User: The target is the divalent-cation tolerance protein CutA from Magnetococcales.

Target sequence: MAMILIWSTLPKEEMALQLGQQLVEEQLVACAHLLPAGRSVYRWQGALQQEVEWTLLLKTRESLYSQVERRLRELHPYEVPEIMATAVVQVWQGYLDWVQASAPEQSMENA

Starting minibinder sequence: MSYEEKKELAKELVYEAFEDLKRNEKQMRRRGLTARTAKTYLMWWLLIAGIKPDDEKGEKIFEEAYDEFAELLYEHFGLSEEDDEEANQ

Structure prediction before any mutation:
């Protein structure tokens, strides 16, 4: 069973923390790690923009990606939020066991 | 916190969230500001304060907060859920 990291950015520190907490409480992710504030730079309507944002790093099993994405879209204050996953190519088995126990698979057809 | 305390706090949070949204209007509009996402913004203000829609009383607090917030959104930003639905064809 593969593990993934899911990345999202939010405009407020406490929103990011509480959104992560909600996902952990729902057992959709094993861990929500909030990184320190960063600066996002991007082009919008022909001009460079710069914003302070908080990156939320979520650790979970690959099979829960679609459910996590759906909940992020439902709970995110942006209409077009950053939501993307990266594969974990190597992980110590003990940590993987903990992740899988903390974010168990859910039966989508019988739940 | 009692139901009455939560109800009074929610009324205050509607205005605080609205003022904060006004301060961040440019940032929010760059990422898409709609009636739906503005309501999500208020939802987090309520949840962070410990107000949850987990029973009939909590659901009523959220409903009343959303209704009041919707008036502010329409008056200041011109946003409404009706316009969101038409735009999201």
């Amino acid at each position: 069973m593969a593990m993934i990291l899911i990345w999202s950015t939010l405009p407020k520190e406490e929103m990011a923390l509480q959104l992560g907490q909600q996902l952990v409480e729902e057992q959709l992710v094993a861990c929500a790690h909030l990184l320190p504030a960063g600066r996002s730079v991007y082009r919008w309507q022909g001009a460079l923009q710069q914003e302070v944002e908080w990156t939320l790093l979520l650790k979970t099993r690959e099979s829960l990606y679609s459910q996590v994405e759906r909940r992020l879209r439902e709970l995110h204050p942006y209409e077009v939020p950053e939501i993307m996953a990266t594969a974990v190519v190597q992980v110590w088995q003990g940590y993987l066991d903990w992740v899988q126990a903390s974010a168990p698979e859910q039966s989508m057809e019988n739940a | 916190m009692s139901y009455e305390e939560k109800k009074e706090l929610a009324k205050e949070l509607v205005y605080e969230a609205f003022e904060d949204l006004k301060r961040n209007e440019k940032q929010m509009r760059r990422r898409g500001l709609t009636a739906r996402t503005a309501k999500t913004y208020l939802m987090w203000w309520l949840l962070i304060a410990g107000i949850k829609p987990d029973d009939e009383k909590g659901e009523k607090i959220f409903e009343e907060a959303y209704d009041e917030f919707a008036e502010l959104l329409y008056e200041h930003f011109g946003l409404s859920e009706e316009d969101d639905e038409e735009a999201n064809q």

Advisor: All structures and binding effects discussed here are computed, not measured.

User: Does N24R leave the binder's predicted affinity intact?

Advisor: No, predicted affinity actually increases, and by a lot. N24, in the binder's first helix, only grazes target K12. The longer arginine lies against K12 and hydrogen bonds to the backbone of target P11, which apparently outweighs bringing like charges together. Elsewhere, binder R30 gains a hydrogen bond to target Y42, and binder Y41 and W45 meet K12. This variant becomes the running best.

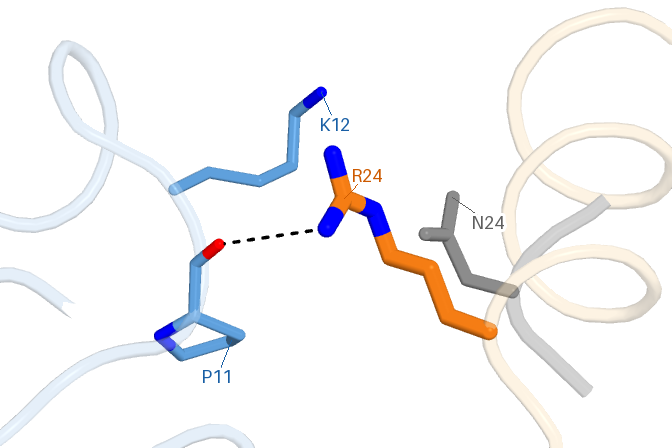
N24R beside target P11 and K12, with the old side chain gray, the new one orange and target residues blue. Only one of the repeated predictions is pictured each time, with dashes for its possible hydrogen bonds; the text goes by what most predictions agree on, which may be fewer bonds.

User: With Y41W added, is the running best a weaker or stronger partner for the target?

Advisor: Stronger, the prediction suggests. Position 41 is in the binder's second helix, and either ring rests against target K12 and M15, so the contacts alone don't explain the gain. The larger tryptophan may cover the methionine and the lysine's hydrocarbon stem more fully. Y41W is carried forward.

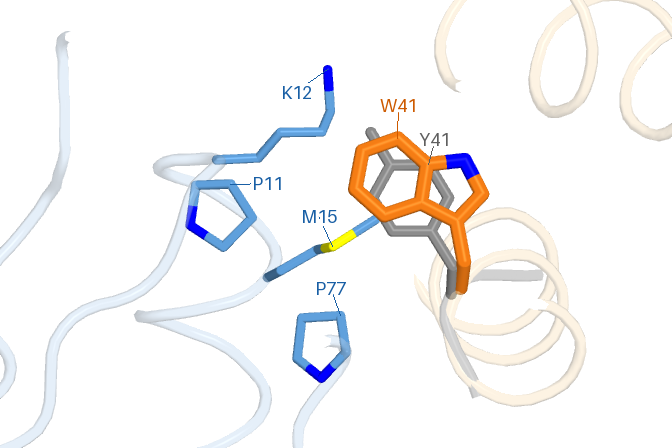
Y41W with target P11, K12, M15 and P77.

User: Say we engineer R24Y+I48T into the running best. Gain, loss, or no real change in binding?

Advisor: A large predicted loss. Tyrosine at 24 touches target P11 and K12 but lacks arginine's hydrogen bond to the backbone. In the second helix, binder I48 spans target E14, M15 and Q18, whereas the smaller, polar threonine reaches only E14. Binder R30 also loses its salt bridge to target E53, and binder R31 a hydrogen bond to target V80. New contacts with target Q49 and L75 seem not to compensate. The cost can't be assigned to either edit alone, and neither is kept.

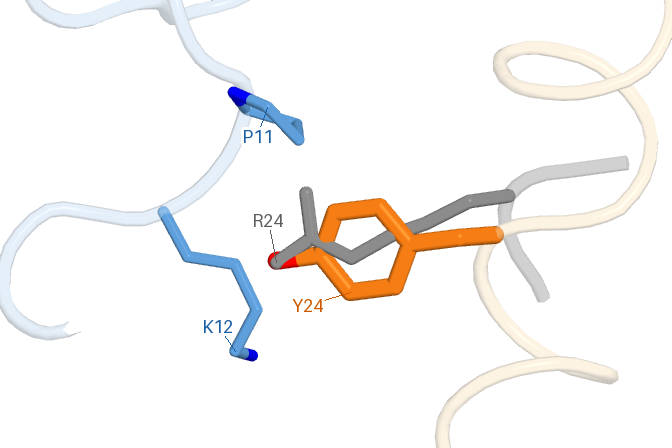
R24Y with target P11 and K12.

User: Assume T40I+W45Y is introduced. Is binding to the target predicted to drop?

Advisor: No, it's predicted to rise. Both positions are in the binder's second helix. T40 touches target L75, and the more hydrophobic isoleucine reaches H76 as well. At 45, tryptophan leans on target K12, while tyrosine meets M15 instead. Better nonpolar contact at either site could account for the gain, but the trial doesn't separate them. The running best now carries N24R+T40I+Y41W+W45Y.

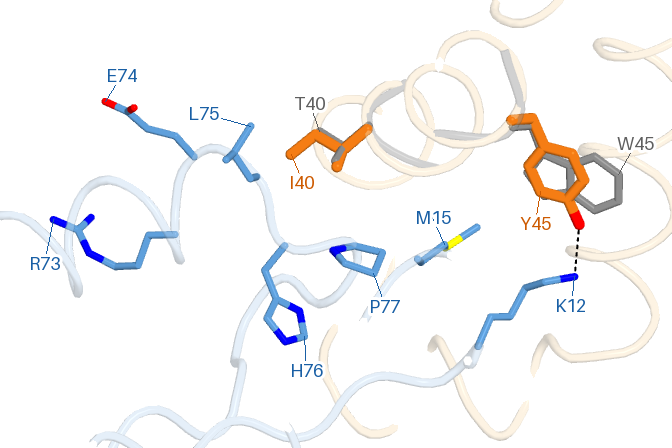
T40I+W45Y with target K12, M15 and the stretch from R73 to P77.

User: Is R24I+R36Q expected to increase the affinity of the binder for the target?

Advisor: No; a decrease is expected. Isoleucine at 24 only brushes target P11, giving up the hydrogen bond there and the contact with K12. Binder R36, in the second helix, forms a salt bridge with target E79 and a hydrogen bond to the backbone of target R73, while glutamine finds no lasting partner. Binder T34 also loses its hydrogen bond to E79, and binder T37 its contact with target Y78, though binder R30 picks up target Q49. Either edit could be responsible, and both are dropped.

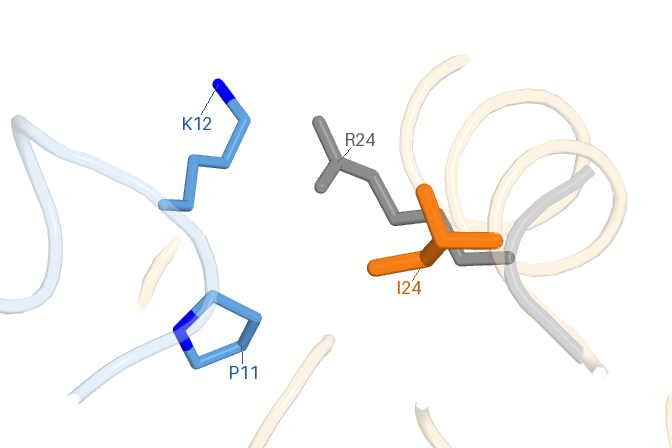
R24I with target P11 and K12.

User: Does T34Y leave the affinity of the running best intact?

Advisor: No, predicted affinity drops. T34 sits in the loop between the binder's first and second helices, where it touches target E79 and hydrogen bonds to it. Tyrosine keeps the touch but not the bond. Also lost are the backbone hydrogen bond from binder G32 to E79, the bond from binder R36 to target R73, and the contact of binder T37 with target P77. The bulky ring probably unsettles a closely fitted turn, and T34 stays.

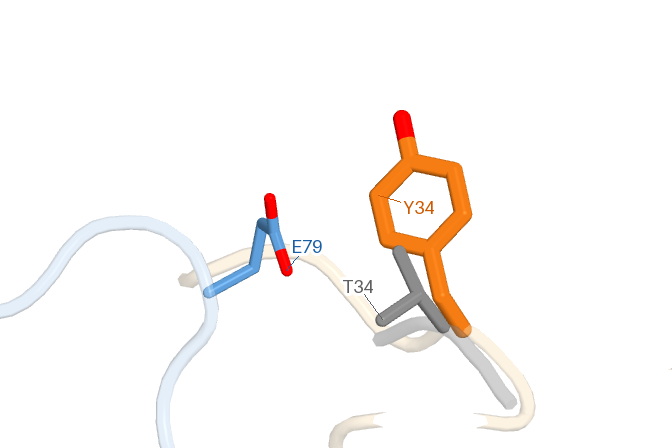
T34Y with target E79.

User: Is the R36E+N88K variant a weaker or stronger partner for the target?

Advisor: Weaker, according to the prediction. Glutamate at 36 loses arginine's links to target R73 and E79, and its charge is a poor match for E79. Binder N88, near the chain's end, only skims E79, and lysine there makes no persistent contact. Binder T34 again loses its bond to E79, and binder T37 its contact with target Y78. Losing R36 seems the likelier cause, although the pair doesn't isolate it. The running best is unchanged.

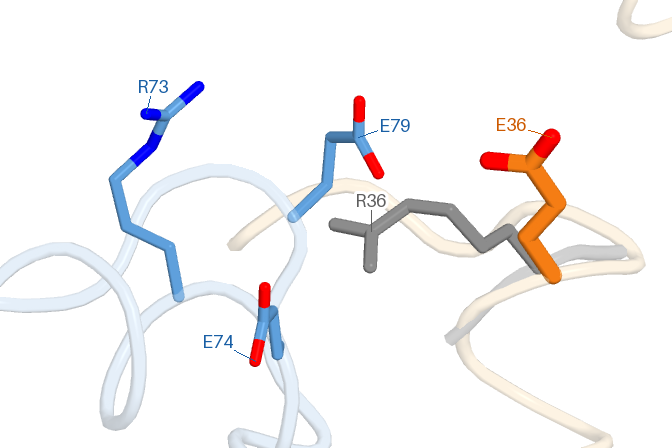
R36E with target R73, E74 and E79.

User: Say we put R36T alone into the binder. Gain, loss, or no real change?

Advisor: A predicted loss. The short, neutral threonine replaces neither the salt bridge with target E79 nor the hydrogen bond to the backbone of target R73, and binder I40 slips away from target H76. With no second edit involved, this points to R36 itself, probably for both its reach and its charge. Arginine stays.

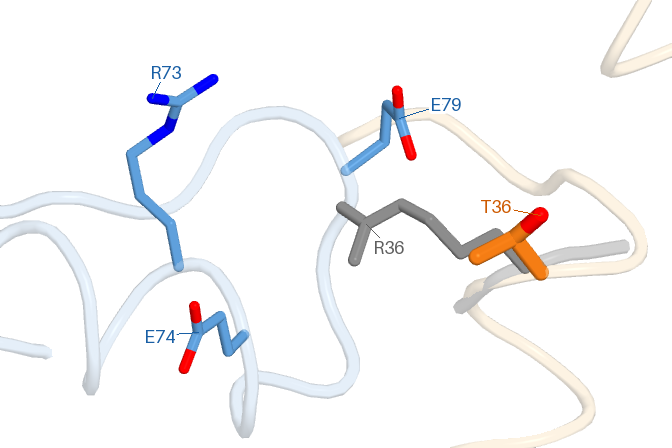
R36T with target R73, E74 and E79.

User: Assume T37V is introduced. Is binding predicted to drop?

Advisor: No, it's predicted to stay level. T37, in the binder's second helix, nestles against target P77, Y78 and E79. Valine has nearly the same shape, with a methyl in place of the hydroxyl, and meets the same residues. The hydroxyl therefore seems dispensable. With no clear gain, the running best keeps T37.

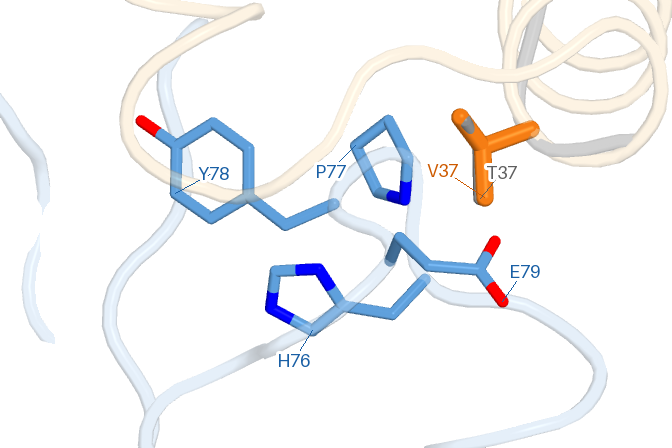
T37V with target H76, P77, Y78 and E79.

User: Is I48F expected to increase the binder's affinity?

Advisor: No; a decrease is expected. Binder I48 fits against E14, M15 and Q18 on a target helix. Phenylalanine retains E14 and Q18 but loses M15, the hydrophobic member of that group. Being larger and nonpolar is apparently not enough, and the branched isoleucine may suit this surface better than a flat ring. I48 is retained.

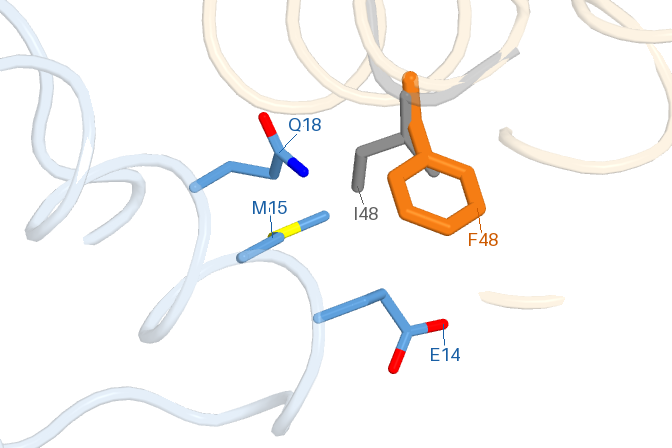
I48F with target E14, M15 and Q18.

User: Does R30L leave the binder's affinity intact?

Advisor: No, computed affinity falls. R30, in the binder's first helix, lies against target Y42 and W44, hydrogen bonds to Y42 and forms a salt bridge with target E53. Leucine preserves contact with both rings but can make neither polar interaction. That suggests arginine's charged tip adds something beyond the packing of its stem. The edit is not kept.

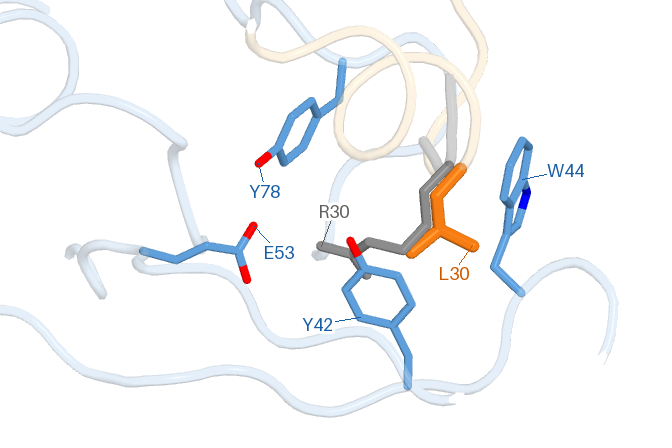
R30L with target Y42, W44, E53 and Y78.

User: Is the R31M+M43R variant a weaker or stronger partner for the target?

Advisor: Weaker, as modelled. R31, in the binder's first helix, touches target Y78 and V80, and its backbone hydrogen bonds to the backbones of target E79 and V80. Its side chain also bonds to the V80 backbone. Methionine keeps the backbone pairing and Y78 but loses the side chain's hold on V80. In the second helix, binder M43 has only a glancing contact with target L75, and arginine there has no stable partner. The V80 losses are a plausible cause, but M43R may contribute. Neither edit goes forward.

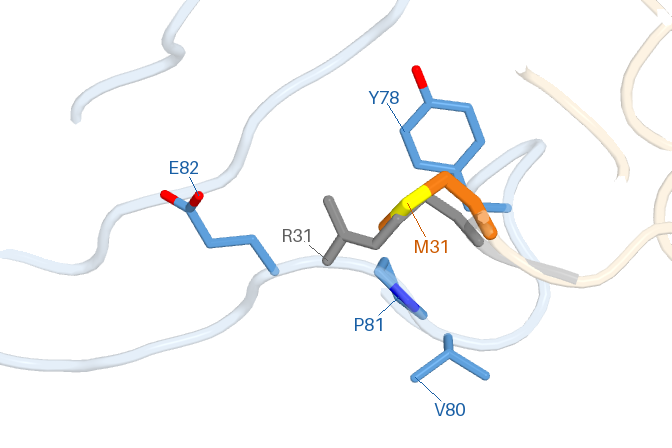
R31M with target Y78, V80, P81 and E82.

User: Say we engineer R31W into the binder. Gain, loss, or no real change in binding?

Advisor: No real change is predicted. Tryptophan also gives up the side-chain contacts with target V80 while keeping the backbone pairing and Y78. Its broad ring, however, reaches target Y42 and W44. Binder R30 also gains contact with target Q49, and binder W41 with target P77. These additions may offset what is lost, so a positive charge doesn't look essential here. The running best keeps R31.

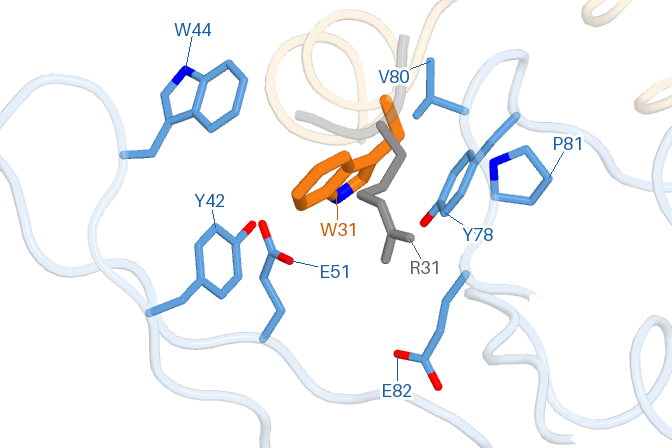
R31W with target residues including Y42, W44, Y78 and V80.

User: Assume R31E is introduced. Is binding to the target predicted to drop?

Advisor: Yes, it's predicted to drop sharply. The backbone pairing and the contact with target Y78 survive, but the side-chain contacts with target V80 go, and binder R36 loses its bond to target R73. Unlike tryptophan, glutamate gains nothing in return. It also brings a negative charge toward the target loop carrying E79 and E82, which may explain the size of the drop. The edit is discarded.

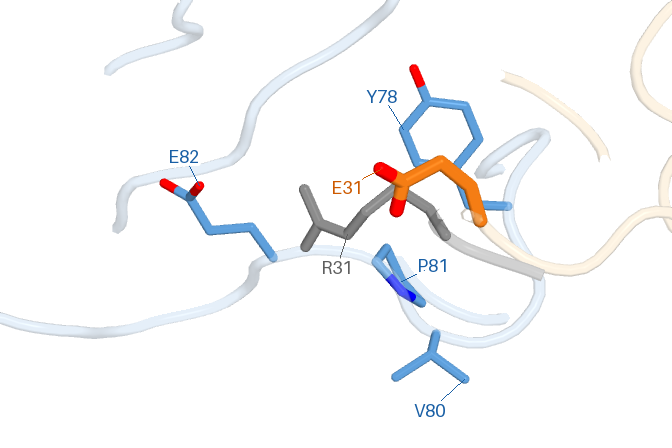
R31E with target Y78, V80, P81 and E82.

User: Is T37E expected to increase affinity for the target?

Advisor: No; a large decrease is expected. Like threonine, glutamate touches target P77, Y78 and E79, but it sets its negative charge close to that of E79. Binder T34 loses its hydrogen bond and packing with E79, and binder R36 loses its salt bridge. Repulsion probably disrupts the whole network around that target residue. T37 remains.

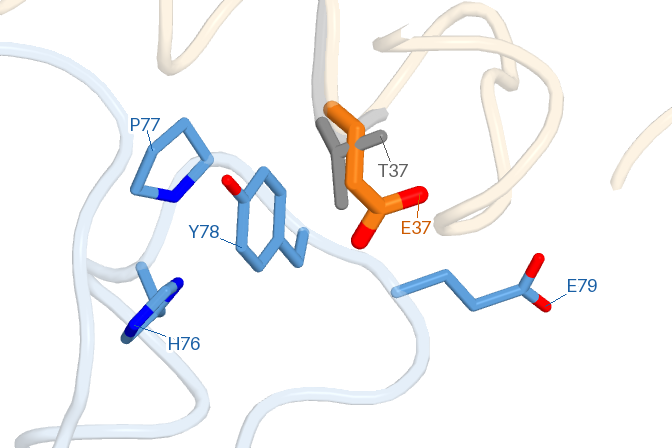
T37E with target H76, P77, Y78 and E79.

User: Does T37S leave the binder's affinity intact?

Advisor: Yes, predicted affinity is intact. The smaller serine keeps contact with target E79 but no longer reaches P77 or Y78, while binder I40 picks up P77 and may partly compensate. Taken with valine and glutamate, this suggests that position 37 accepts small, uncharged side chains, polar or not. The running best stays as it is.

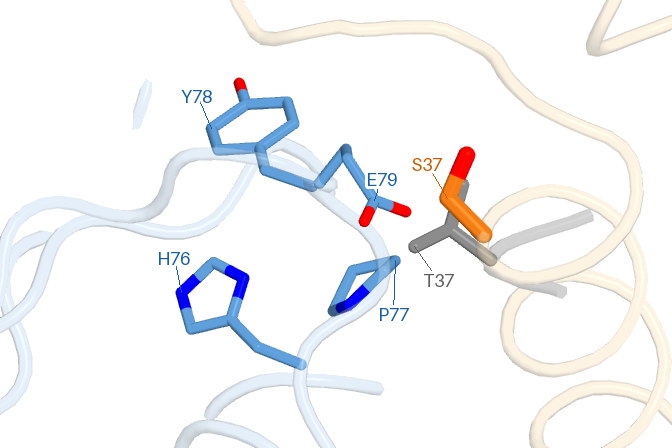
T37S with target H76, P77, Y78 and E79.

User: Is the R36F variant a weaker or stronger partner for the target?

Advisor: Weaker, it appears from the prediction. Phenylalanine only grazes target R73 and E74, and it can supply neither the hydrogen bond to the R73 backbone nor the salt bridge with target E79. Bulk seems no substitute for arginine's polar interactions, and the edit is not kept.

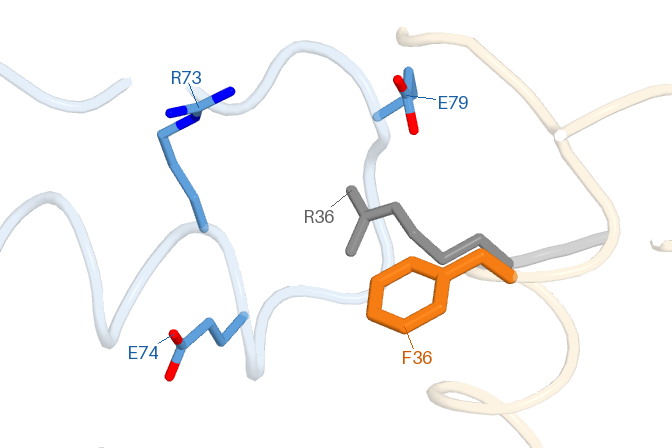
R36F with target R73, E74 and E79.

User: Which design is best overall?

Advisor: The one carrying N24R+T40I+Y41W+W45Y. It is predicted to bind far better than the starting design, and its interface is modelled with confidence.

Its sequence is: MSYEEKKELAKELVYEAFEDLKRREKQMRRRGLTARTAKIWLMWYLLIAGIKPDDEKGEKIFEEAYDEFAELLYEHFGLSEEDDEEANQ

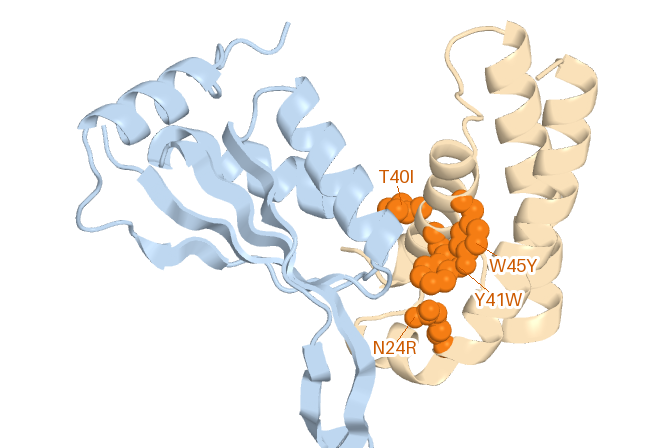
The whole final complex, with the target pale blue, the binder pale orange and side chains that differ from the start as orange spheres.

User: What does this target want from a binder?

Advisor: The predictions favor a polar network around target E79 and V80. Binder R31 and G32 pair with the backbone there, T34 hydrogen bonds to E79, and R36 supplies a salt bridge that none of its tested replacements matches. Binder position 31 takes arginine or tryptophan, and 37 takes a small neutral residue such as threonine, valine or serine. Arginine is also favored at binder 30, where it reaches target Y42 and E53, and at binder 24, where it bonds to the backbone of target P11.

Around target M15 and L75, the predictions favor hydrophobic and aromatic side chains on the binder's second helix: tryptophan at 41, isoleucine at 48, and I40 with Y45, which are tested only together. Binder D20, Q27, M28 and W44 also sit in the modelled interface, but no trial probes them.

Above all, the predictions argue against glutamate at binder 31 or 37, next to the target's acidic loop. They also disfavor tyrosine at binder 34, phenylalanine at 48, and giving up the arginines at 24, 30 and 36.